Substitutions in an antibody Fv against a tetratricopeptide repeat domain protein

The target was a tetratricopeptide repeat domain protein from Cytophagales.

Target sequence: MTTLTNPSYIKNNIMKNNKAKLSRSHQAIILMQQAKQLFESNNYNEAIQYYTRVIDLGTTLNNLAYTLYMRGCTYEAVGNIEEACIDWNEAQKLNIVHSLGVDFVEEALSKYQVN

Starting Fv, numbered sequentially along each chain: VH: QVQLQESGPGLVKPSETLSLTCTVSGGLISLPGNVWGWIRQPPGKGLEWIGSIGSSGRAYYNPSLKSRVTISVDTSKNQFSLKMNSMTAADTAVYYCARLEPGLSDTDFDVSGLFIVYWGQGTLVTVSS VL: QSALTQPPSVSGAPGQRVAISCTGSSANIGSGNNVHWYQQLPRTAPKLLIYGSNTRPSGVPDRFSGSQSGTSASLVITGLQPEDEADYFCQSAGDDRTTLVFGTGTKVTVL

Backbone model:
Amino acid sequence: MTTLTNPSYIKNNIMKNNKAKLSRSHQAIILMQQAKQLFESNNYNEAIQYYTRVIDLGTTLNNLAYTLYMRGCTYEAVGNIEEACIDWNEAQKLNIVHSLGVDFVEEALSKYQVN
Amino acid sequence: QVQLQESGPGLVKPSETLSLTCTVSGGLISLPGNVWGWIRQPPGKGLEWIGSIGSSGRAYYNPSLKSRVTISVDTSKNQFSLKMNSMTAADTAVYYCARLEPGLSDTDFDVSGLFIVYWGQGTLVTVSS
Amino acid sequence: QSALTQPPSVSGAPGQRVAISCTGSSANIGSGNNVHWYQQLPRTAPKLLIYGSNTRPSGVPDRFSGSQSGTSASLVITGLQPEDEADYFCQSAGDDRTTLVFGTGTKVTVL
């Protein structure tokens, strides 16, 4: 009798948690697109707010790395280099393989390294 | 809104080098987070990715074409370019320039890849003696 | 790197549902590579229809939907309209995730 360690109970809780993550990650993707449009329109302060909402909401590691990279670029655009480097360092720690994206973070950080 | 326009010769002789330029308007090519690419389509056939280049200047190429393709960026003209050596009749196609973006993912199980957000209008290149 | 496999053609009457498959391998779609879809109207450049396997960009009608499972992805068109007559291409990262690979293309005919 397996009622005390019922696999169905464990599976149901895992599926419930995954469903909640998927919903938040889907919302995060929408916010990331809106932030990108704001960034491209030079609406930097609003773009920062939208990227911050993505980070606070939570998303997949891949999307988080991209969001931190882009928020860093947006901080750089408004002259906030300290905050830009903080975000780029956090993106680098995630160490997520991404088509062309890893080189972006390394290049961004190299602009402000002290010799 | 970003717009892309291909320019270059419509006719190339066999063994010669194709040189195409894509002019970007409505946005700066040097802005971070964007990827620029070339795709081709032989008449009546499917799509083939040629290569792409990011804001860092690093390029990636289709392995089947890599030995004869170079993609480069000219930020002062807001343009990126394709050079393809040793053209043959098999290279006759419509050539598109494009803006690509890194893919996004709903889950940690999925892997992001580049997708094409904006396409140019395309330019037919015919390779004929 | 082999192209992703799509049926050469599908057809349906206005108002009907059609589905287009996009099949890769365990090394690409089966390893979790996202699938994107493009619509190419006759004599025009392709345009983005679905990205990230299931997301519609702004301006794409909700009768278009995408999904992914196993080594395959699917594009579904419900309420088929005459203007949906076009070529449809899927695209994903290759086995080497620094590359892009397209599907073989599917012509949708509206009867």

All structures and outcomes were predicted by computer, and none was measured in an assay.

The first variant was heavy p.Ser56Gly + p.Ser112Met. Ser56, in CDR-H2, had lain against target Glu107 with a backbone hydrogen bond, and Ser112, in CDR-H3, had bonded to target Asn62. The pair was predicted to be harmless, and the starting design remained the current lead. Both replacements made only faint contacts, suggesting that neither original bond was essential.

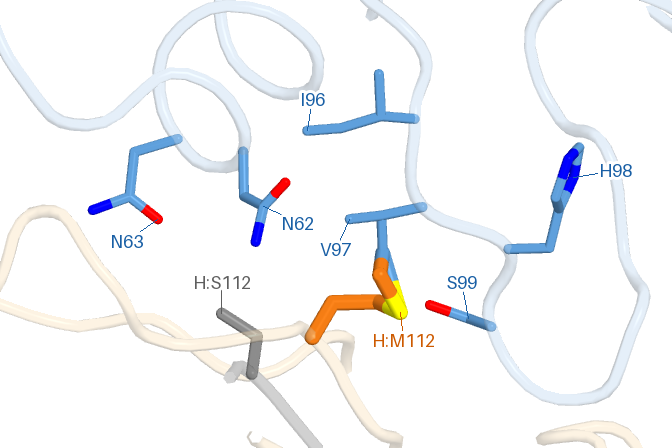
Heavy p.Ser112Met beside target Asn62 and Ile96 to Ser99, with the old side chain gray, the new one orange and the target blue. The close-ups each come from a single predicted structure, whose polar contacts are dashed; the discussion ignores those that don't recur across predictions.

In heavy p.Asn34Tyr + p.Thr107Val, the CDR-H1 asparagine had been hydrogen-bonded to target Lys36, while the CDR-H3 threonine had grazed target Thr60. The variant scored level with the current lead and was dropped. Tyr34 rested against Lys36 and bonded to target Glu40, but the pose shifted and contacts with target Ser25, Asn63 and Asp103 disappeared, perhaps cancelling any gain.

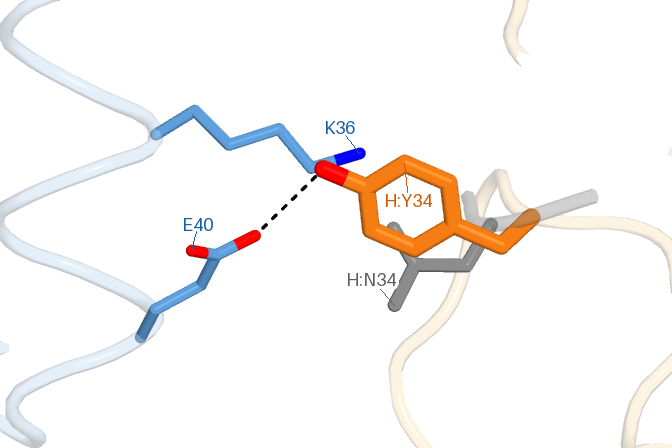
Heavy p.Asn34Tyr with target Lys36 and Glu40.

Heavy p.Asp106Glu + p.Asp110Lys altered CDR-H3, where Asp106 had formed a backbone hydrogen bond to target Ser25 and Asp110 had lacked a stable contact. The calculation favored this variant, which became the current lead. Glu106 lay against target Ser25 and His26 and bonded to the histidine, while Lys110 brushed target Val97. Glutamate's longer reach may have helped, although the substitutions were not tested separately.

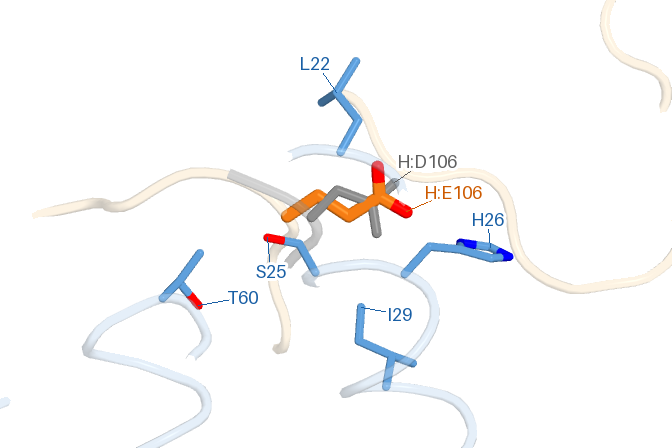
Heavy p.Asp106Glu with target Ser25, His26 and Ile29.

Next came heavy p.Gly33Glu + p.Ser112Leu. The backbone of Gly33, in CDR-H1, had bonded to target Tyr66, and Ser112 had bonded to target Val97, His98 and Ser99. The combination was predicted to impair binding severely and was discarded. Glu33 formed a salt bridge with target Lys36 and a hydrogen bond to Tyr66, yet Leu112 had no lasting contact. A side chain at position 33 may have crowded the target helices and disturbed the neighboring CDR-H3.

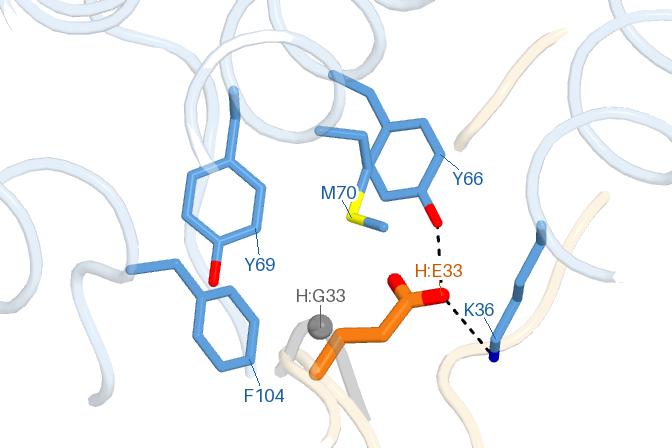
Heavy p.Gly33Glu with target Lys36, Tyr66 and Tyr69.

Heavy p.Ser105Leu was then combined with light p.Arg97Asn + p.Thr99Asp. Ser105 had made backbone hydrogen bonds to target Thr60 and Asn63. In CDR-L3, Arg97 had paired its backbone with that of target Leu100, which Thr99 grazed. The variant scored below the current lead. Leu105 kept only the Asn63 bond, Asn97 bonded to the backbone of target His98, and Asp99 made no contact. Heavy-chain backbone bonds to target Val97 and Ser99 also vanished, so a looser hold on that loop may have contributed.

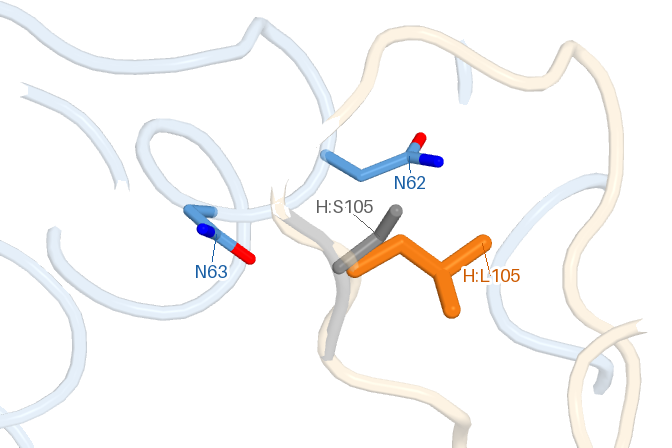
Heavy p.Ser105Leu with target Asn62 and Asn63.

Heavy p.Tyr60Asn + p.Phe109Thr replaced a CDR-H2 tyrosine lying against target Leu100 and Val102 and a CDR-H3 phenylalanine just reaching target Asn62. The pair was predicted to improve binding and was carried forward. Asn60 bonded to the backbone of Leu100, while Thr109 lightly touched Asn62 and target Ile96. A small amide may suit the loop's exposed backbone better than a ring, though either substitution could have been responsible.

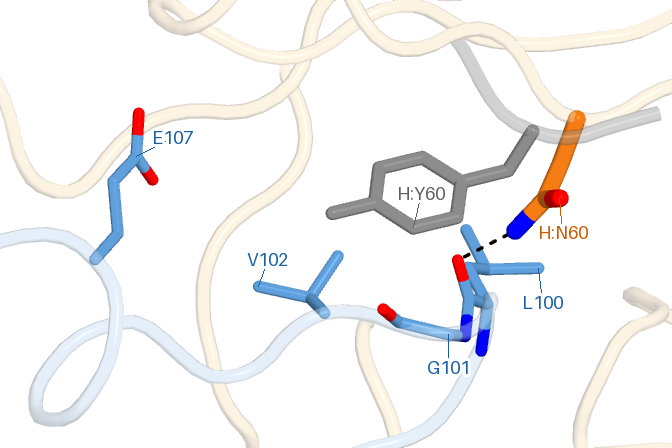
Heavy p.Tyr60Asn with target Leu100, Gly101 and Val102.

Heavy p.Gly33Phe + light p.Thr99Val changed a glycine whose backbone now bonded to target Tyr69 and a threonine at the fringe of target Leu100. This variant was strongly disfavored by the calculation. Phe33 pressed against target Tyr66, Tyr69 and Met70, Val99 made no contact, and heavy Lys110 and Ser112 lost their backbone bonds to target Val97. Charged and aromatic replacements of Gly33 had now both accompanied large declines, suggesting a lack of room, although neither was tested alone.

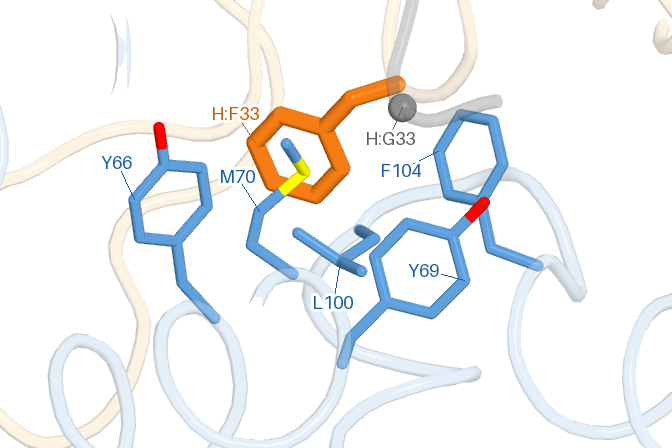
Heavy p.Gly33Phe with target Tyr66, Tyr69 and Met70.

In heavy p.Leu100Lys + light p.Thr98Ser, both original residues had skimmed target Leu100, and the threonine had also skimmed target Gly101. The pair was predicted to be harmful and was not kept. Both new residues contacted target Leu100 more fully, but heavy Pro102 lost touch with target Phe104. Placing a charge beside this hydrophobic patch may have been costly.

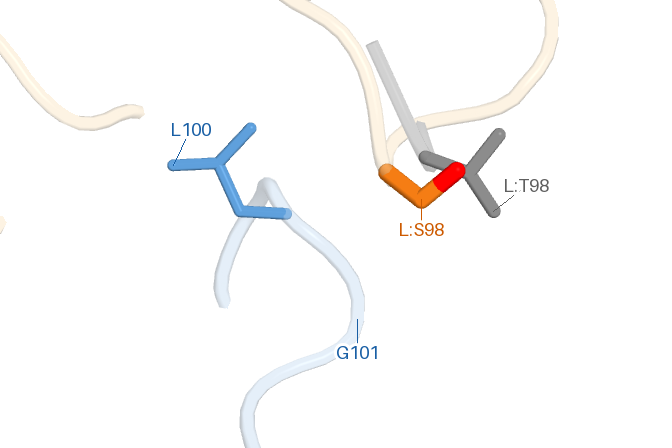
Light p.Thr98Ser with target Leu100 and Gly101.

Heavy p.Ser112Trp + light p.Arg97Phe replaced residues whose backbones had bonded to the target loop, the serine at Val97 and His98 and the arginine at Leu100. The calculation was indifferent, and the current lead stood. Trp112 spread across target Asn62, Ala65, Tyr66, Tyr69, Ile96, His98 and Phe104, and Phe97 met target Val97. Backbone pairing with Val97 and Leu100 survived, and it may have mattered more than the added bulk.

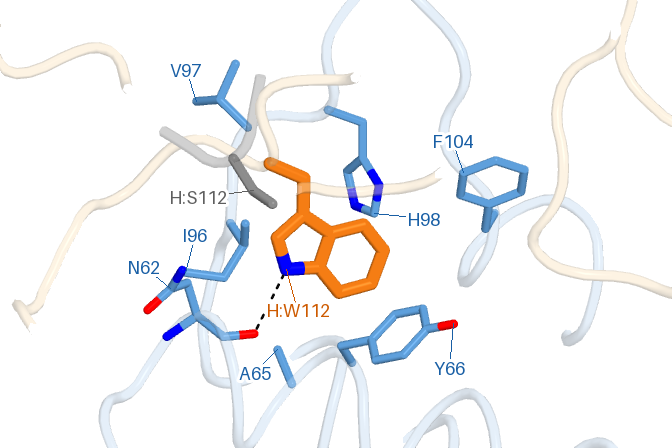
Heavy p.Ser112Trp with target Asn62, Tyr66, Ile96 and Phe104.

For heavy p.Ser55Asp + p.Leu104Ala, the CDR-H2 serine had lacked a regular partner, and the CDR-H3 leucine had rested against target Ile29 and Tyr66. The variant scored about the same as the current lead and was set aside. Asp55 sat near the like charge of target Glu107, and Ala104 retained only Ile29. New heavy-chain contacts with target Lys36, Leu61 and Val102 may have offset these drawbacks.

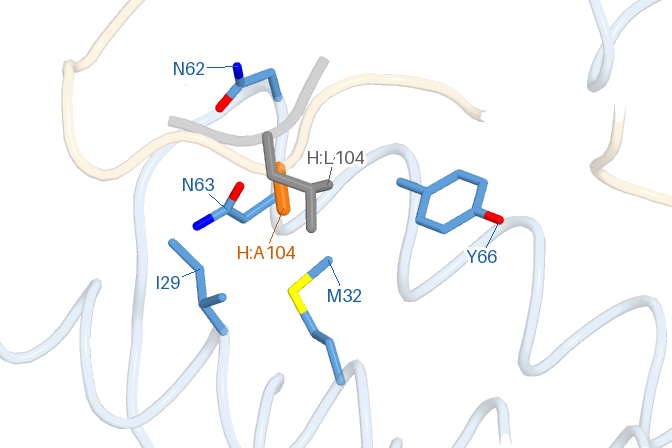
Heavy p.Leu104Ala with target Ile29, Met32 and Tyr66.

Heavy p.Glu101Trp was joined with light p.Tyr51His + p.Thr99Ala. Glu101, in CDR-H3, had formed a salt bridge with target Lys36. Framework Tyr51 had grazed target Ile29 and Gln33, and Thr99 had grazed target Leu100. The set was predicted to impair binding and was rejected. Trp101 lay against Lys36 without balancing its charge, and neither new light-chain residue held a contact. Loss of the salt bridge was a plausible but unisolated cause.

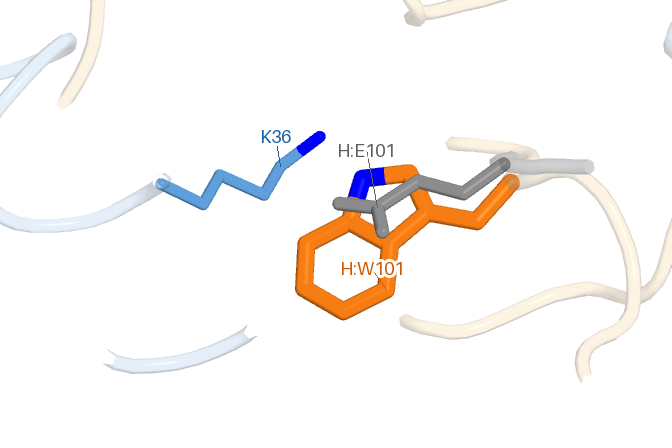
Heavy p.Glu101Trp with target Lys36.

Heavy p.Leu31Ser + p.Ser112Leu was tested with light p.Ile29Val. Leu31, in CDR-H1, had leaned on target Phe39 and Glu40, Ser112 had bonded to target Val97 and His98, and Ile29, in CDR-L1, had made no contact. This variant scored above the current lead and replaced it. Ser31 retained only weak contacts, Val29 had none, and heavy Val35 gained target Val102. Leu112 made backbone bonds to Val97 and target Ser99. These changes did not clearly explain the gain, but leucine's acceptability here cast further suspicion on Glu33 in the earlier pairing.

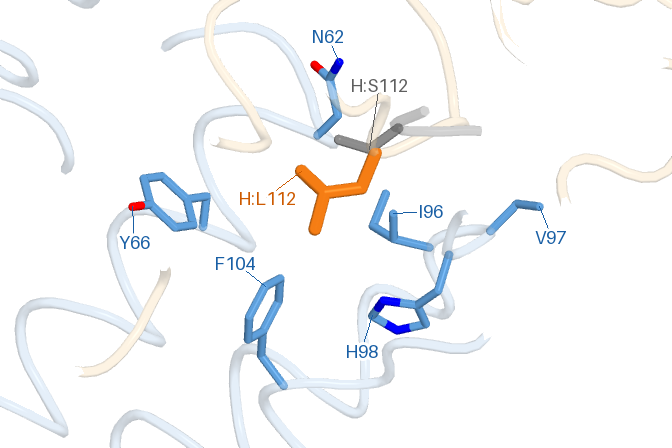
Heavy p.Ser112Leu with target Tyr66, Ile96, Val97 and His98.

Heavy p.Val35Tyr + p.Arg58Ser + p.Leu114Ile spanned all three heavy-chain CDRs. Val35 had nestled against target Val102 and Phe104, Arg58 had bonded to the backbone of target Gly101, and Leu114 had contacted target Leu100. The calculation disfavored the combination. Tyr35 kept the same partners and Ile114 added target Ser99, but Ser58 only brushed target Glu107. Losing arginine's reach and charge near an acidic surface, or crowding by tyrosine, could have accounted for the decline.

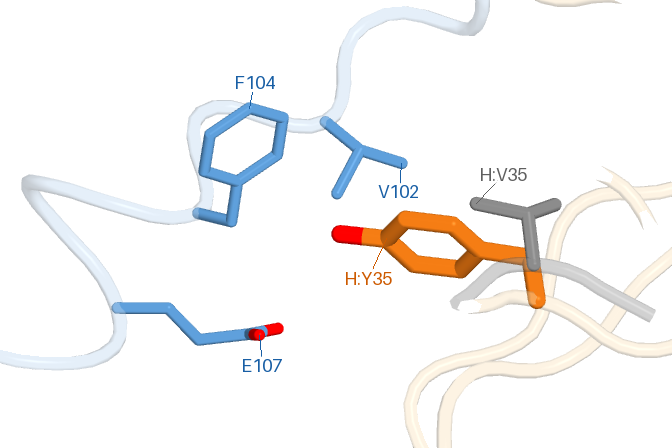
Heavy p.Val35Tyr with target Val102, Phe104 and Glu107.

Heavy p.Ser105Val + p.Gly113Glu changed CDR-H3, where the Ser105 backbone had bonded to target Thr60 and Asn63 and Gly113 had just reached target Ser99. The pair was predicted to be helpful and was retained. Val105, like the earlier leucine, kept only the Asn63 bond, and Glu113 remained peripheral. Heavy Pro102 gained a backbone bond to target Lys36 and heavy Leu104 reached target Ala28, while heavy Asn34 released Lys36. The benefit may therefore have come indirectly, through a resettling of the loop.

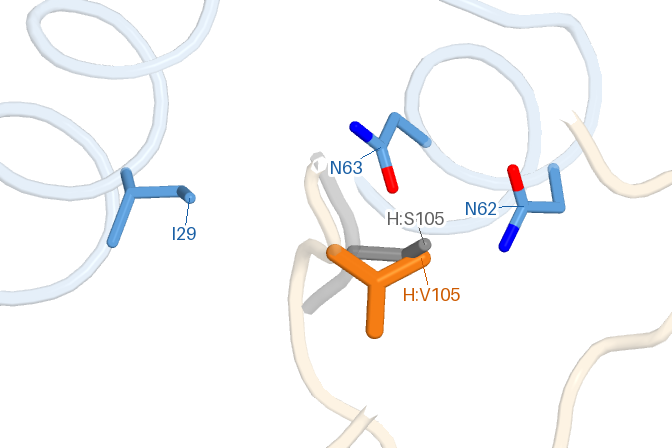
Heavy p.Ser105Val with target Ile29, Asn62 and Asn63.

This last variant was the best overall, scoring far above the starting design with a confidently predicted interface. It carried heavy p.Leu31Ser + p.Tyr60Asn + p.Ser105Val + p.Asp106Glu + p.Phe109Thr + p.Asp110Lys + p.Ser112Leu + p.Gly113Glu and light p.Ile29Val.

Final Fv: VH: QVQLQESGPGLVKPSETLSLTCTVSGGLISSPGNVWGWIRQPPGKGLEWIGSIGSSGRANYNPSLKSRVTISVDTSKNQFSLKMNSMTAADTAVYYCARLEPGLVETDTKVLELFIVYWGQGTLVTVSS VL: QSALTQPPSVSGAPGQRVAISCTGSSANVGSGNNVHWYQQLPRTAPKLLIYGSNTRPSGVPDRFSGSQSGTSASLVITGLQPEDEADYFCQSAGDDRTTLVFGTGTKVTVL

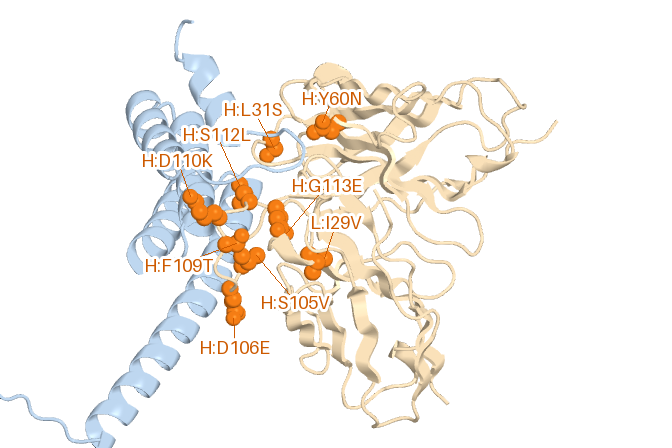
The final complex, with the target pale blue, the binder pale orange and side chains that differ from the start shown as orange spheres.

Overall, the predictions favored a binder that paired its backbone with the target loop from Val97 to Leu100, through heavy Lys110 and Leu112 and light Arg97, supported by the small amide of heavy Asn60. Aliphatic side chains at heavy 35, 112 and 114 covered target Tyr66, Ile96, Leu100, Val102 and Phe104. Heavy Leu104 met the helix bearing target Ile29 and Met32, although alanine was tolerated there. Complementary charges completed the modelled interface, with heavy Glu101 facing target Lys36, heavy Arg99 facing target Glu40, and heavy Arg58 facing target Glu107.

Because substitutions were always combined, the cautions remained inferences. The predictions argued most strongly for keeping glycine at heavy 33. They also argued against lysine at heavy 100, tyrosine at heavy 35, and removal of the charges at heavy 58 and 101. Every variant that altered light Thr99 scored lower, despite that residue's slight contact. Larger side chains that merely added contacts brought no dependable predicted gain.